# Editing a minibinder against a plant condensin subunit

The target is a condensin complex subunit 1 C-terminal domain-containing protein from Mesangiospermae.

Target sequence: MLFLIVFLGFLQDSEKSAVHAIMGMLSSSIKAWHCAAAELIGRLIINPDNESFLVPVISQIYRRLVDLLSVPAFDAQAAAVSALYNVSEVNMDCRLKLASERWAVDRLLKIVKAPHPVSEVCRKAAVILESLVSEPQNRMHLLVHENNFAEILTSEG

Starting binder sequence: RRERRELFELAEEIARPMRALARRFGREGGEDAREVYKAAMRALDLAEDFIEEYEEEEEEEDD

Structure prediction before any mutation:
Amino acid sequence: MLFLIVFLGFLQDSEKSAVHAIMGMLSSSIKAWHCAAAELIGRLIINPDNESFLVPVISQIYRRLVDLLSVPAFDAQAAAVSALYNVSEVNMDCRLKLASERWAVDRLLKIVKAPHPVSEVCRKAAVILESLVSEPQNRMHLLVHENNFAEILTSEG
Amino acid sequence: RRERRELFELAEEIARPMRALARRFGREGGEDAREVYKAAMRALDLAEDFIEEYEEEEEEEDD
């Protein structure tokens, strides 16, 4: 947290240019750039100063990150789960938008249900889903998955 | 073609910001800094490959 605040706070023009580049990587057809962008987003969002650059484009970020959950590359899935974990913690609006993103809940549930070779991926996916169910406004979207959320609530990180 | 030119233009837009991130975080300790460095370097290396490949193809096609 403190480390990123110090560096990113000094380089506002660099931050804007980096955010533009990251969004370009997410919008491209290059899967390696999708993965790199997911890793960068997950680390950069930890710094609250970066929220003002990333939160306005959260729906575009979520669409691409959720697509990465279904790619048959474990490191891309792990980067996407980590990024979703950190972005959804920002505020209630970020959690509401994730719950509303097409396939997000379905794909996170699939990750929770299956062993994953990258450590912490299943635990982080479960924490994301638990945070979504804690928001009252998400409850209607999540009722269709009620049995799967019971499994999540019994898991310990 | 047009798709290759668009990819080249994107690679050019990516290269400088990713190099700046890599320079910045390559000197820092800690896991977050190392992971930012690694992700920036992966993105940069690929962007540089696309730039070089596009420039070689343009020279061959234009000749």

The site is mostly helical. It offers nonpolar surface at target M25, I30, W33, L40 and L44, alongside the charged or polar target residues H20, E39, R43, N47 and N50. The 63-residue binder lays two helices against it.

All structures and outcomes here are computed rather than measured, so each verdict on binding is a prediction drawn from a modeled interface. Each design is made from and compared with the working design, the best so far. Residues belong to the binder unless marked as the target's.

Design 1. What does D32M do to a helix 2 position where aspartate forms a salt bridge with target R43? Result: Computed binding goes down sharply. Methionine lies against target I46 and N47, E35 takes over the salt bridge, and P17, M18 and F25 lose some packing. Removing the charge may shift how the binder sits.

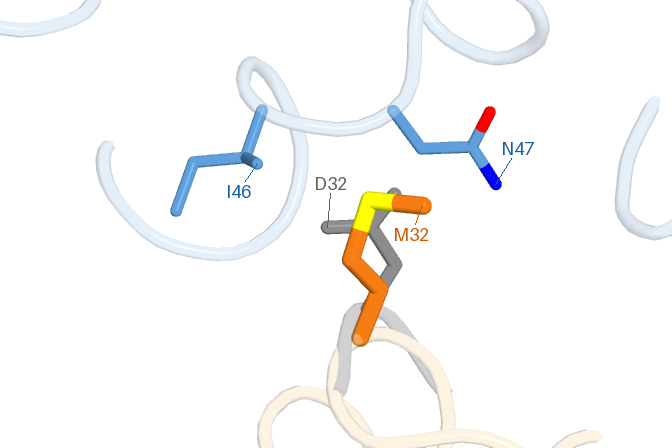
D32M near target I46 and N47, with the old binder overlaid on the new pose, the old side chain gray, the new one orange and target residues blue. The close-ups each come from a single predicted structure, whose polar contacts are dashed; a bond that most other predictions lack is treated as absent in the text.

Design 2. A47 on helix 2 only grazes target W33, so how does A47S fare? Result: The calculation disfavors it. Serine gains a hydrogen bond to target W33, which may not repay the cost of taking a hydroxyl out of water.

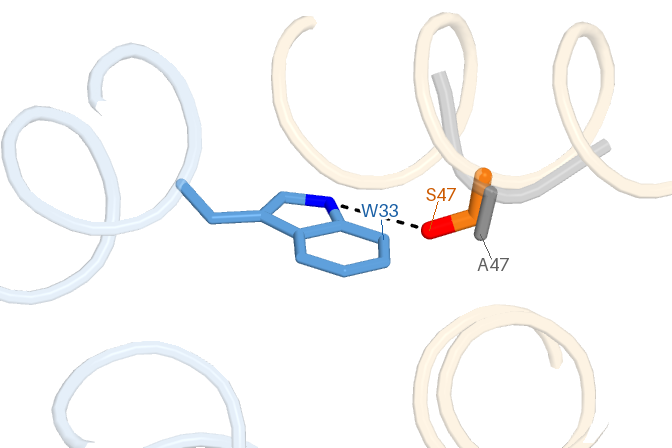
A47S beside target W33.

Design 3. On helix 2, A39 rests on target L40, A40 brushes the same leucine, and A47 brushes target W33. What follows from A39L/A40M/A47M? Result: The design underperforms badly in silico. No reliable bound arrangement emerges. The larger side chains probably crowd a close fit, though none can be singled out.

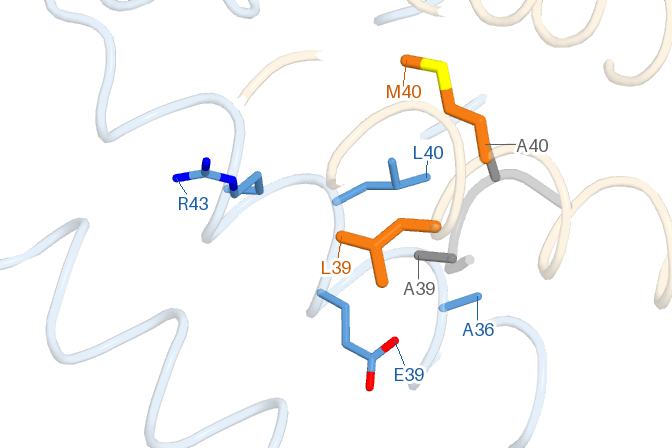
A39L and A40M with target A36, E39, L40 and R43.

Design 4. On helix 1, L21 lightly touches target A18 and L40, and F25 sits against target F3, L4 and F7. How does L21V/F25Y/A47G compare, with its third edit beside target W33? Result: It is inferior by the score. Y25 meets target L44 and hydrogen-bonds to target N50, while V21 and G47 keep only faint contacts. Valine and glycine suit helices less well than the residues they replace, which may contribute.

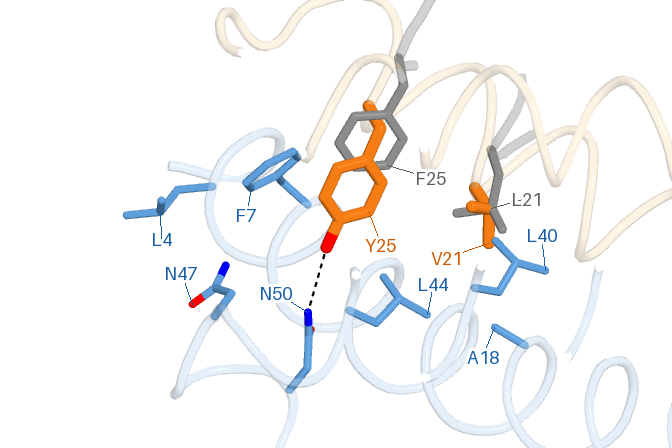
F25Y and L21V among target L4, F7, A18, L40, L44, N47 and N50.

Design 5. E13 hydrogen-bonds to target H20, R24 leans on target L11, and E35 lies along target R43. What happens when E13Q/R24Q/E35A removes their charges? Result: The edits are predicted to impair binding. Q13 loses the hydrogen bond and Q24 hardly reaches target L11, though A35 still touches target R43. Either weakened contact could matter.

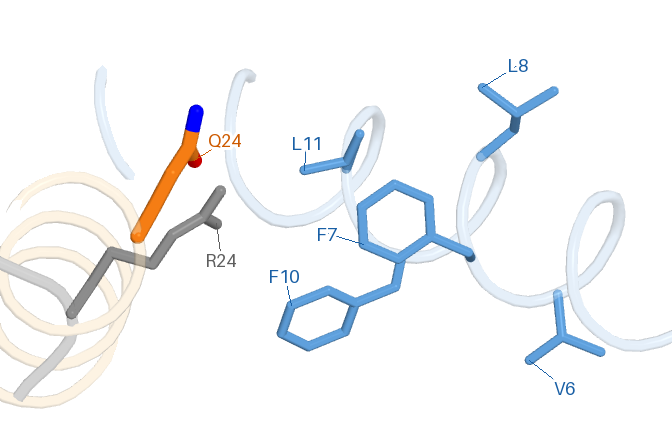
R24Q with target V6, F7, L8, F10 and L11.

Design 6. What does F25Y do alone, adding a hydroxyl to the ring that contacts target F3, L4 and F7? Result: Computed binding goes up, and this becomes the working design. Tyrosine rests on target L44 and hydrogen-bonds to target N47 and N50, so it seems suited to a patch that is part nonpolar, part amide. Elsewhere, E35 replaces D32 in the salt bridge with target R43. The comparison also points to L21V/A47G, as a pair, as the liability in design 4.

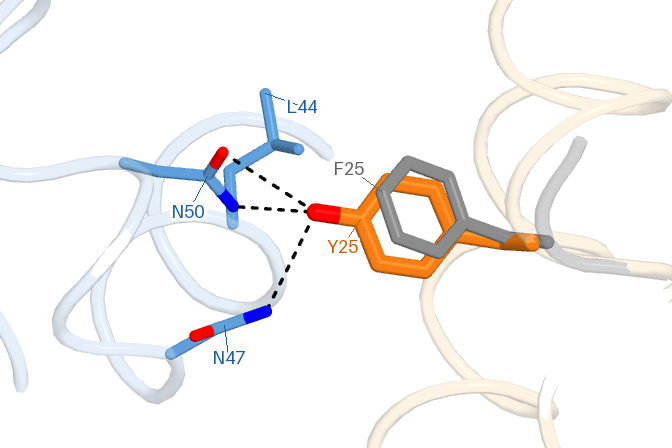
F25Y with target L44, N47 and N50, the old binder overlaid on the new pose.

Design 7. Y25 now engages target L44, N47 and N50. What is the effect of Y25Q? Result: It underperforms the working design in silico. Glutamine can form hydrogen bonds, yet holds no lasting target contact here. The rigid ring probably supplies both the packing and the reach that positions the hydroxyl.

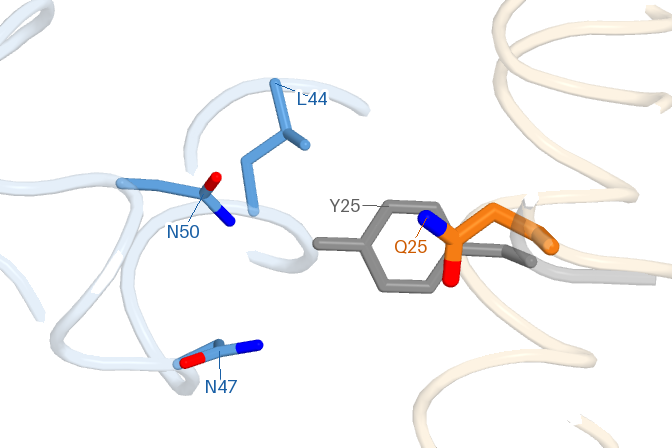
Y25Q with target L44, N47 and N50.

Design 8. A40 makes only glancing contact with target L40. What comes of A40W? Result: The calculation strongly disfavors it. The binder cannot be placed with confidence, plausibly because tryptophan has no room. As design 3 also suggests, a lightly contacting alanine need not mark an empty pocket.

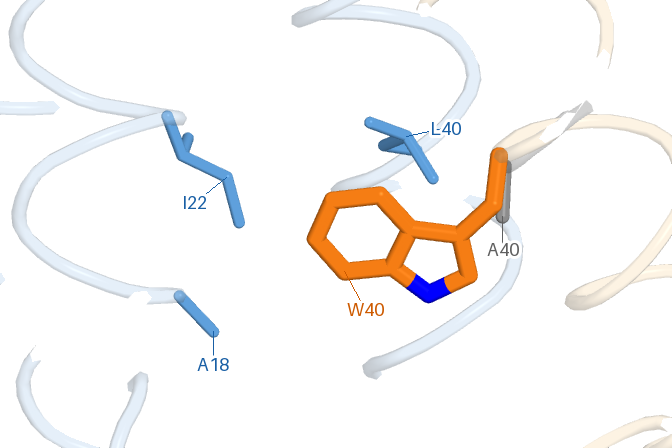
A40W with target A18, I22 and L40.

Design 9. L10 contacts target G24 and W33, V36 contacts target R43 and L44, and F50 contacts target I30 and W33. How does L10I/V36R/F50L fare? Result: Computed binding drops steeply. There is no dependable pose to read contacts from. Putting arginine beside target R43 is one possible cause, and reshaping the packing around target W33 is another.

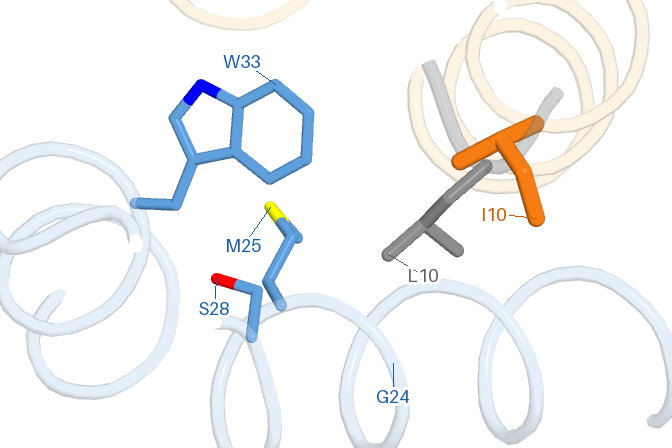
L10I with target G24, M25, S28 and W33, the variant overlaid on the earlier design's pose.

Design 10. E13 hydrogen-bonds to target H20, I14 covers target A21, M25 and W33, and D32 now touches target I46. What does E13K/I14V/D32Y bring? Result: It is far inferior by the score. Y32 hydrogen-bonds to target N50 and the backbone of target R43 and L44, but K13 loses target H20 and V14 loses target W33. The new bonds apparently cannot offset what the three edits remove.

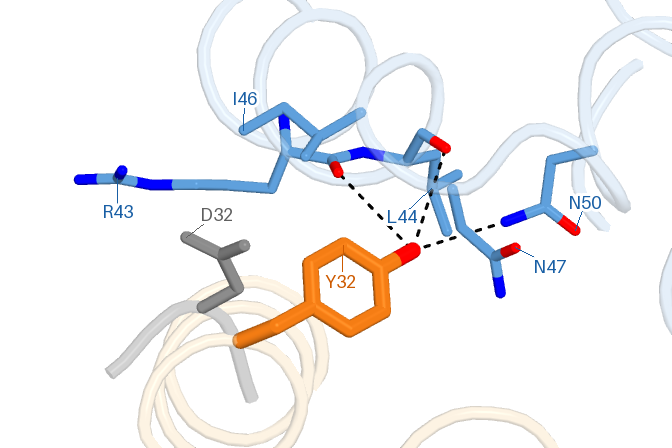
D32Y with target R43, L44, I46, N47 and N50.

Design 11. F50 presses against target I30 and W33. What happens when F50M swaps its ring for a flexible chain? Result: The edit is predicted to impair binding greatly. Methionine keeps both partners, but contacts shift elsewhere: L46 leaves target A32, and the salt bridge to target R43 returns from E35 to D32. A flat, rigid ring likely seats this end of the binder better.

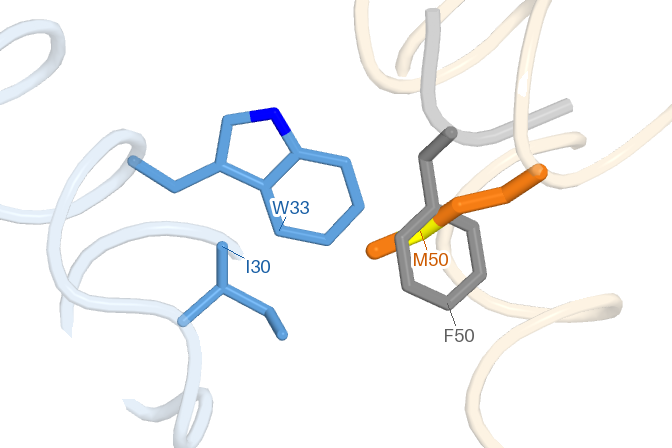
F50M beside target I30 and W33.

Design 12. D32 rests against target I46 in the working design. How does D32A compare? Result: Computed binding goes down by a wide margin. Alanine scarcely reaches target I46, a change too modest to explain the drop. Every replacement of D32 so far fares poorly, so its charge near target R43, or a role in stabilizing the start of helix 2, may matter.

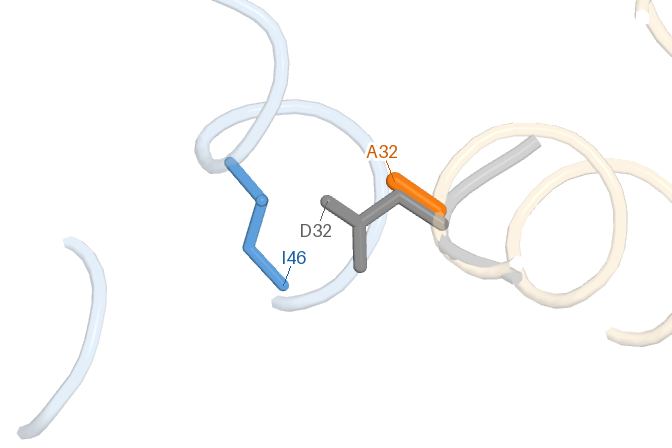
D32A beside target I46.

Design 13. E35 lies along target R43 and forms a salt bridge with it. What does the shorter acid of E35D do? Result: Computed binding is essentially unchanged, and E35 stays. Aspartate keeps both interactions, suggesting that length is not critical here.

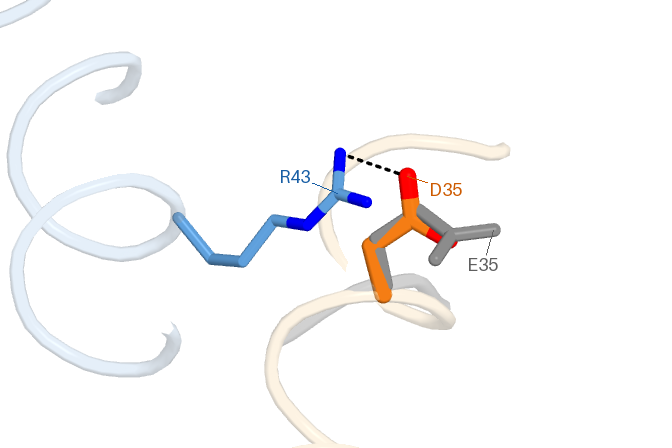
E35D beside target R43.

Design 14. On helix 1, E9 and E12 have no stable target partner, while P17 sits on target S17. What follows from E9L/E12Q/P17A? Result: It outperforms the working design in silico, and all three edits carry forward. L9 and Q12 remain without partners, and A17 only skims target S17, A18 and A21, so contacts do not explain the gain. Removing a mid-helix proline may regularize the backbone, but no edit is tested alone.

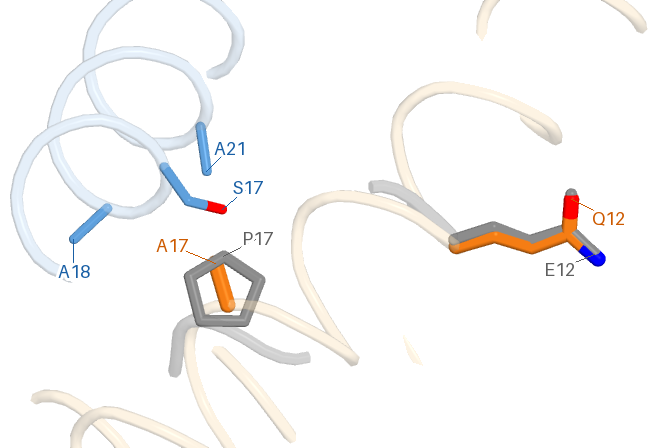
P17A and E12Q with target S17, A18 and A21.

Design 15. E13 hydrogen-bonds to target H20, I14 contacts target M25 and W33, and R42 forms a salt bridge with target E39. How does E13R/I14Q/R42Q fare? Result: The calculation disfavors it. The hydrogen bond and salt bridge disappear, and L10 loses its packing against target G24 and W33. Q14 keeps its partners but puts an amide against nonpolar surface. Any of these changes could contribute.

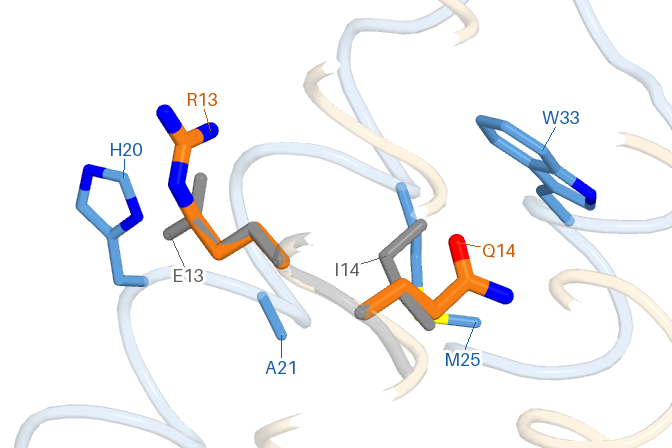
I14Q and E13R with target H20, A21, M25 and W33.

Design 16. L21 now lies against target L44. What is the effect of L21F? Result: Computed binding goes down. Phenylalanine keeps that partner and adds target A18, so the contacts give no clear cause. The broader ring may fit the space less comfortably than leucine.

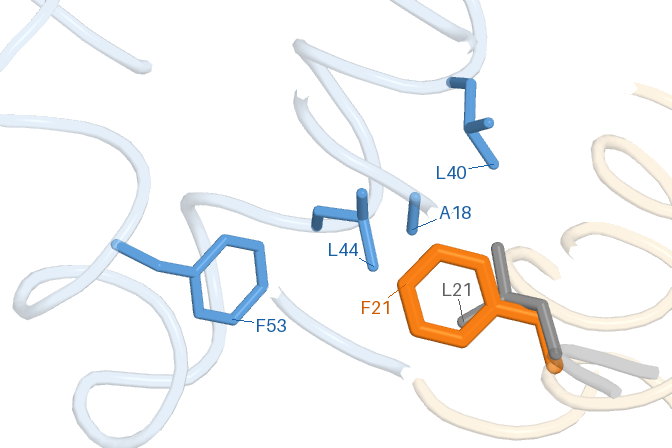
L21F with target A18, L40, L44 and F53.

Design 17. A20 brushes target S14, E35 pairs with target R43, and A39 rests on target L40. What comes of A20P/E35R/A39G? Result: It is about level by the score, and the working design stands. P20 holds no target contact, and G39 only grazes target L40 and R43. R35 brings a like charge close to target R43 but makes a backbone hydrogen bond with it. New packing of M18 on target A18 and A43 on target M25 may offset the losses.

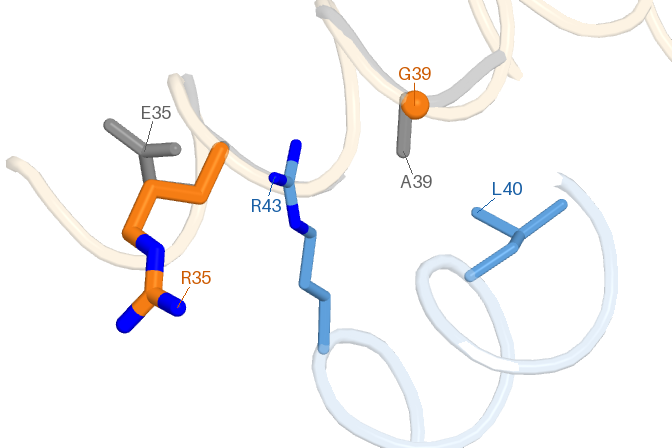
E35R and A39G with target L40 and R43.

Design 18. R42 forms a salt bridge with target E39. How does R42K compare? Result: The calculation shows no clear preference, so R42 stays. Lysine preserves the bridge, suggesting that positive charge matters more than the group carrying it.

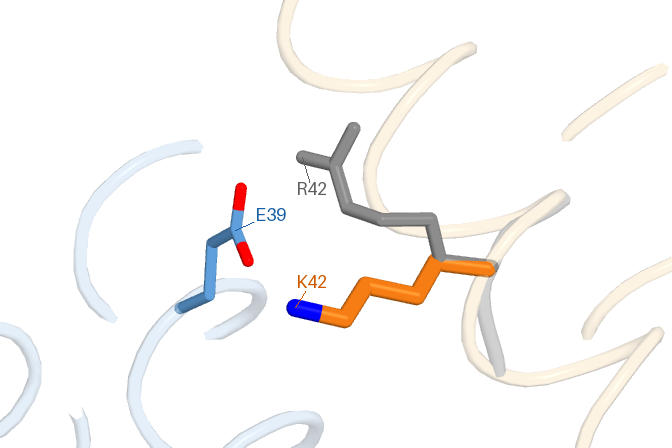
R42K beside target E39.

The best overall is design 14, which carries E9L/E12Q/P17A/F25Y. It is predicted to bind far better than the start, and its modeled interface is confident.

Final binder sequence: RRERRELFLLAQEIARAMRALARRYGREGGEDAREVYKAAMRALDLAEDFIEEYEEEEEEEDD

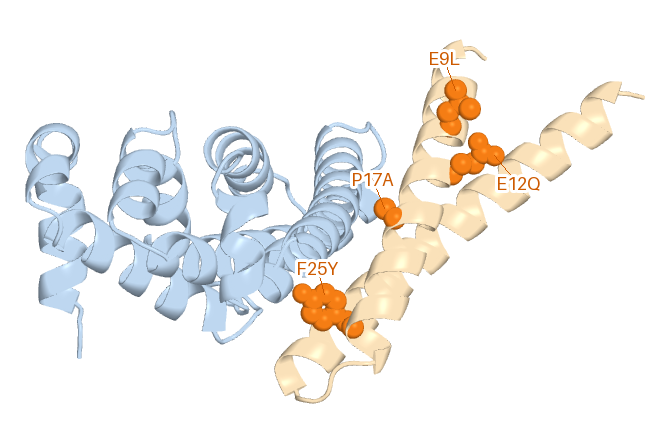
The final complex, with the target pale blue, the binder pale orange and side chains that differ from the start as orange spheres.

What does this target want from a binder? The predictions favor nonpolar side chains around target W33, supplied by L7, L10, A11, I14, L46 and F50, with the ring at position 50 much preferred to methionine. M18, L21, V36 and A39 extend the packing over target L40 and L44. At position 25 they favor tyrosine, which combines packing on target L44 with a hydrogen bond to target N50.

Among polar positions, the predictions favor keeping D32, E13 opposite target H20, and arginine or lysine at 42 opposite target E39. Position 35 is more tolerant. Alanine at 17 is favored together with L9 and Q12. The calculation argues against bulky residues at 40, phenylalanine at 21 and serine at 47, even where an edit adds a contact.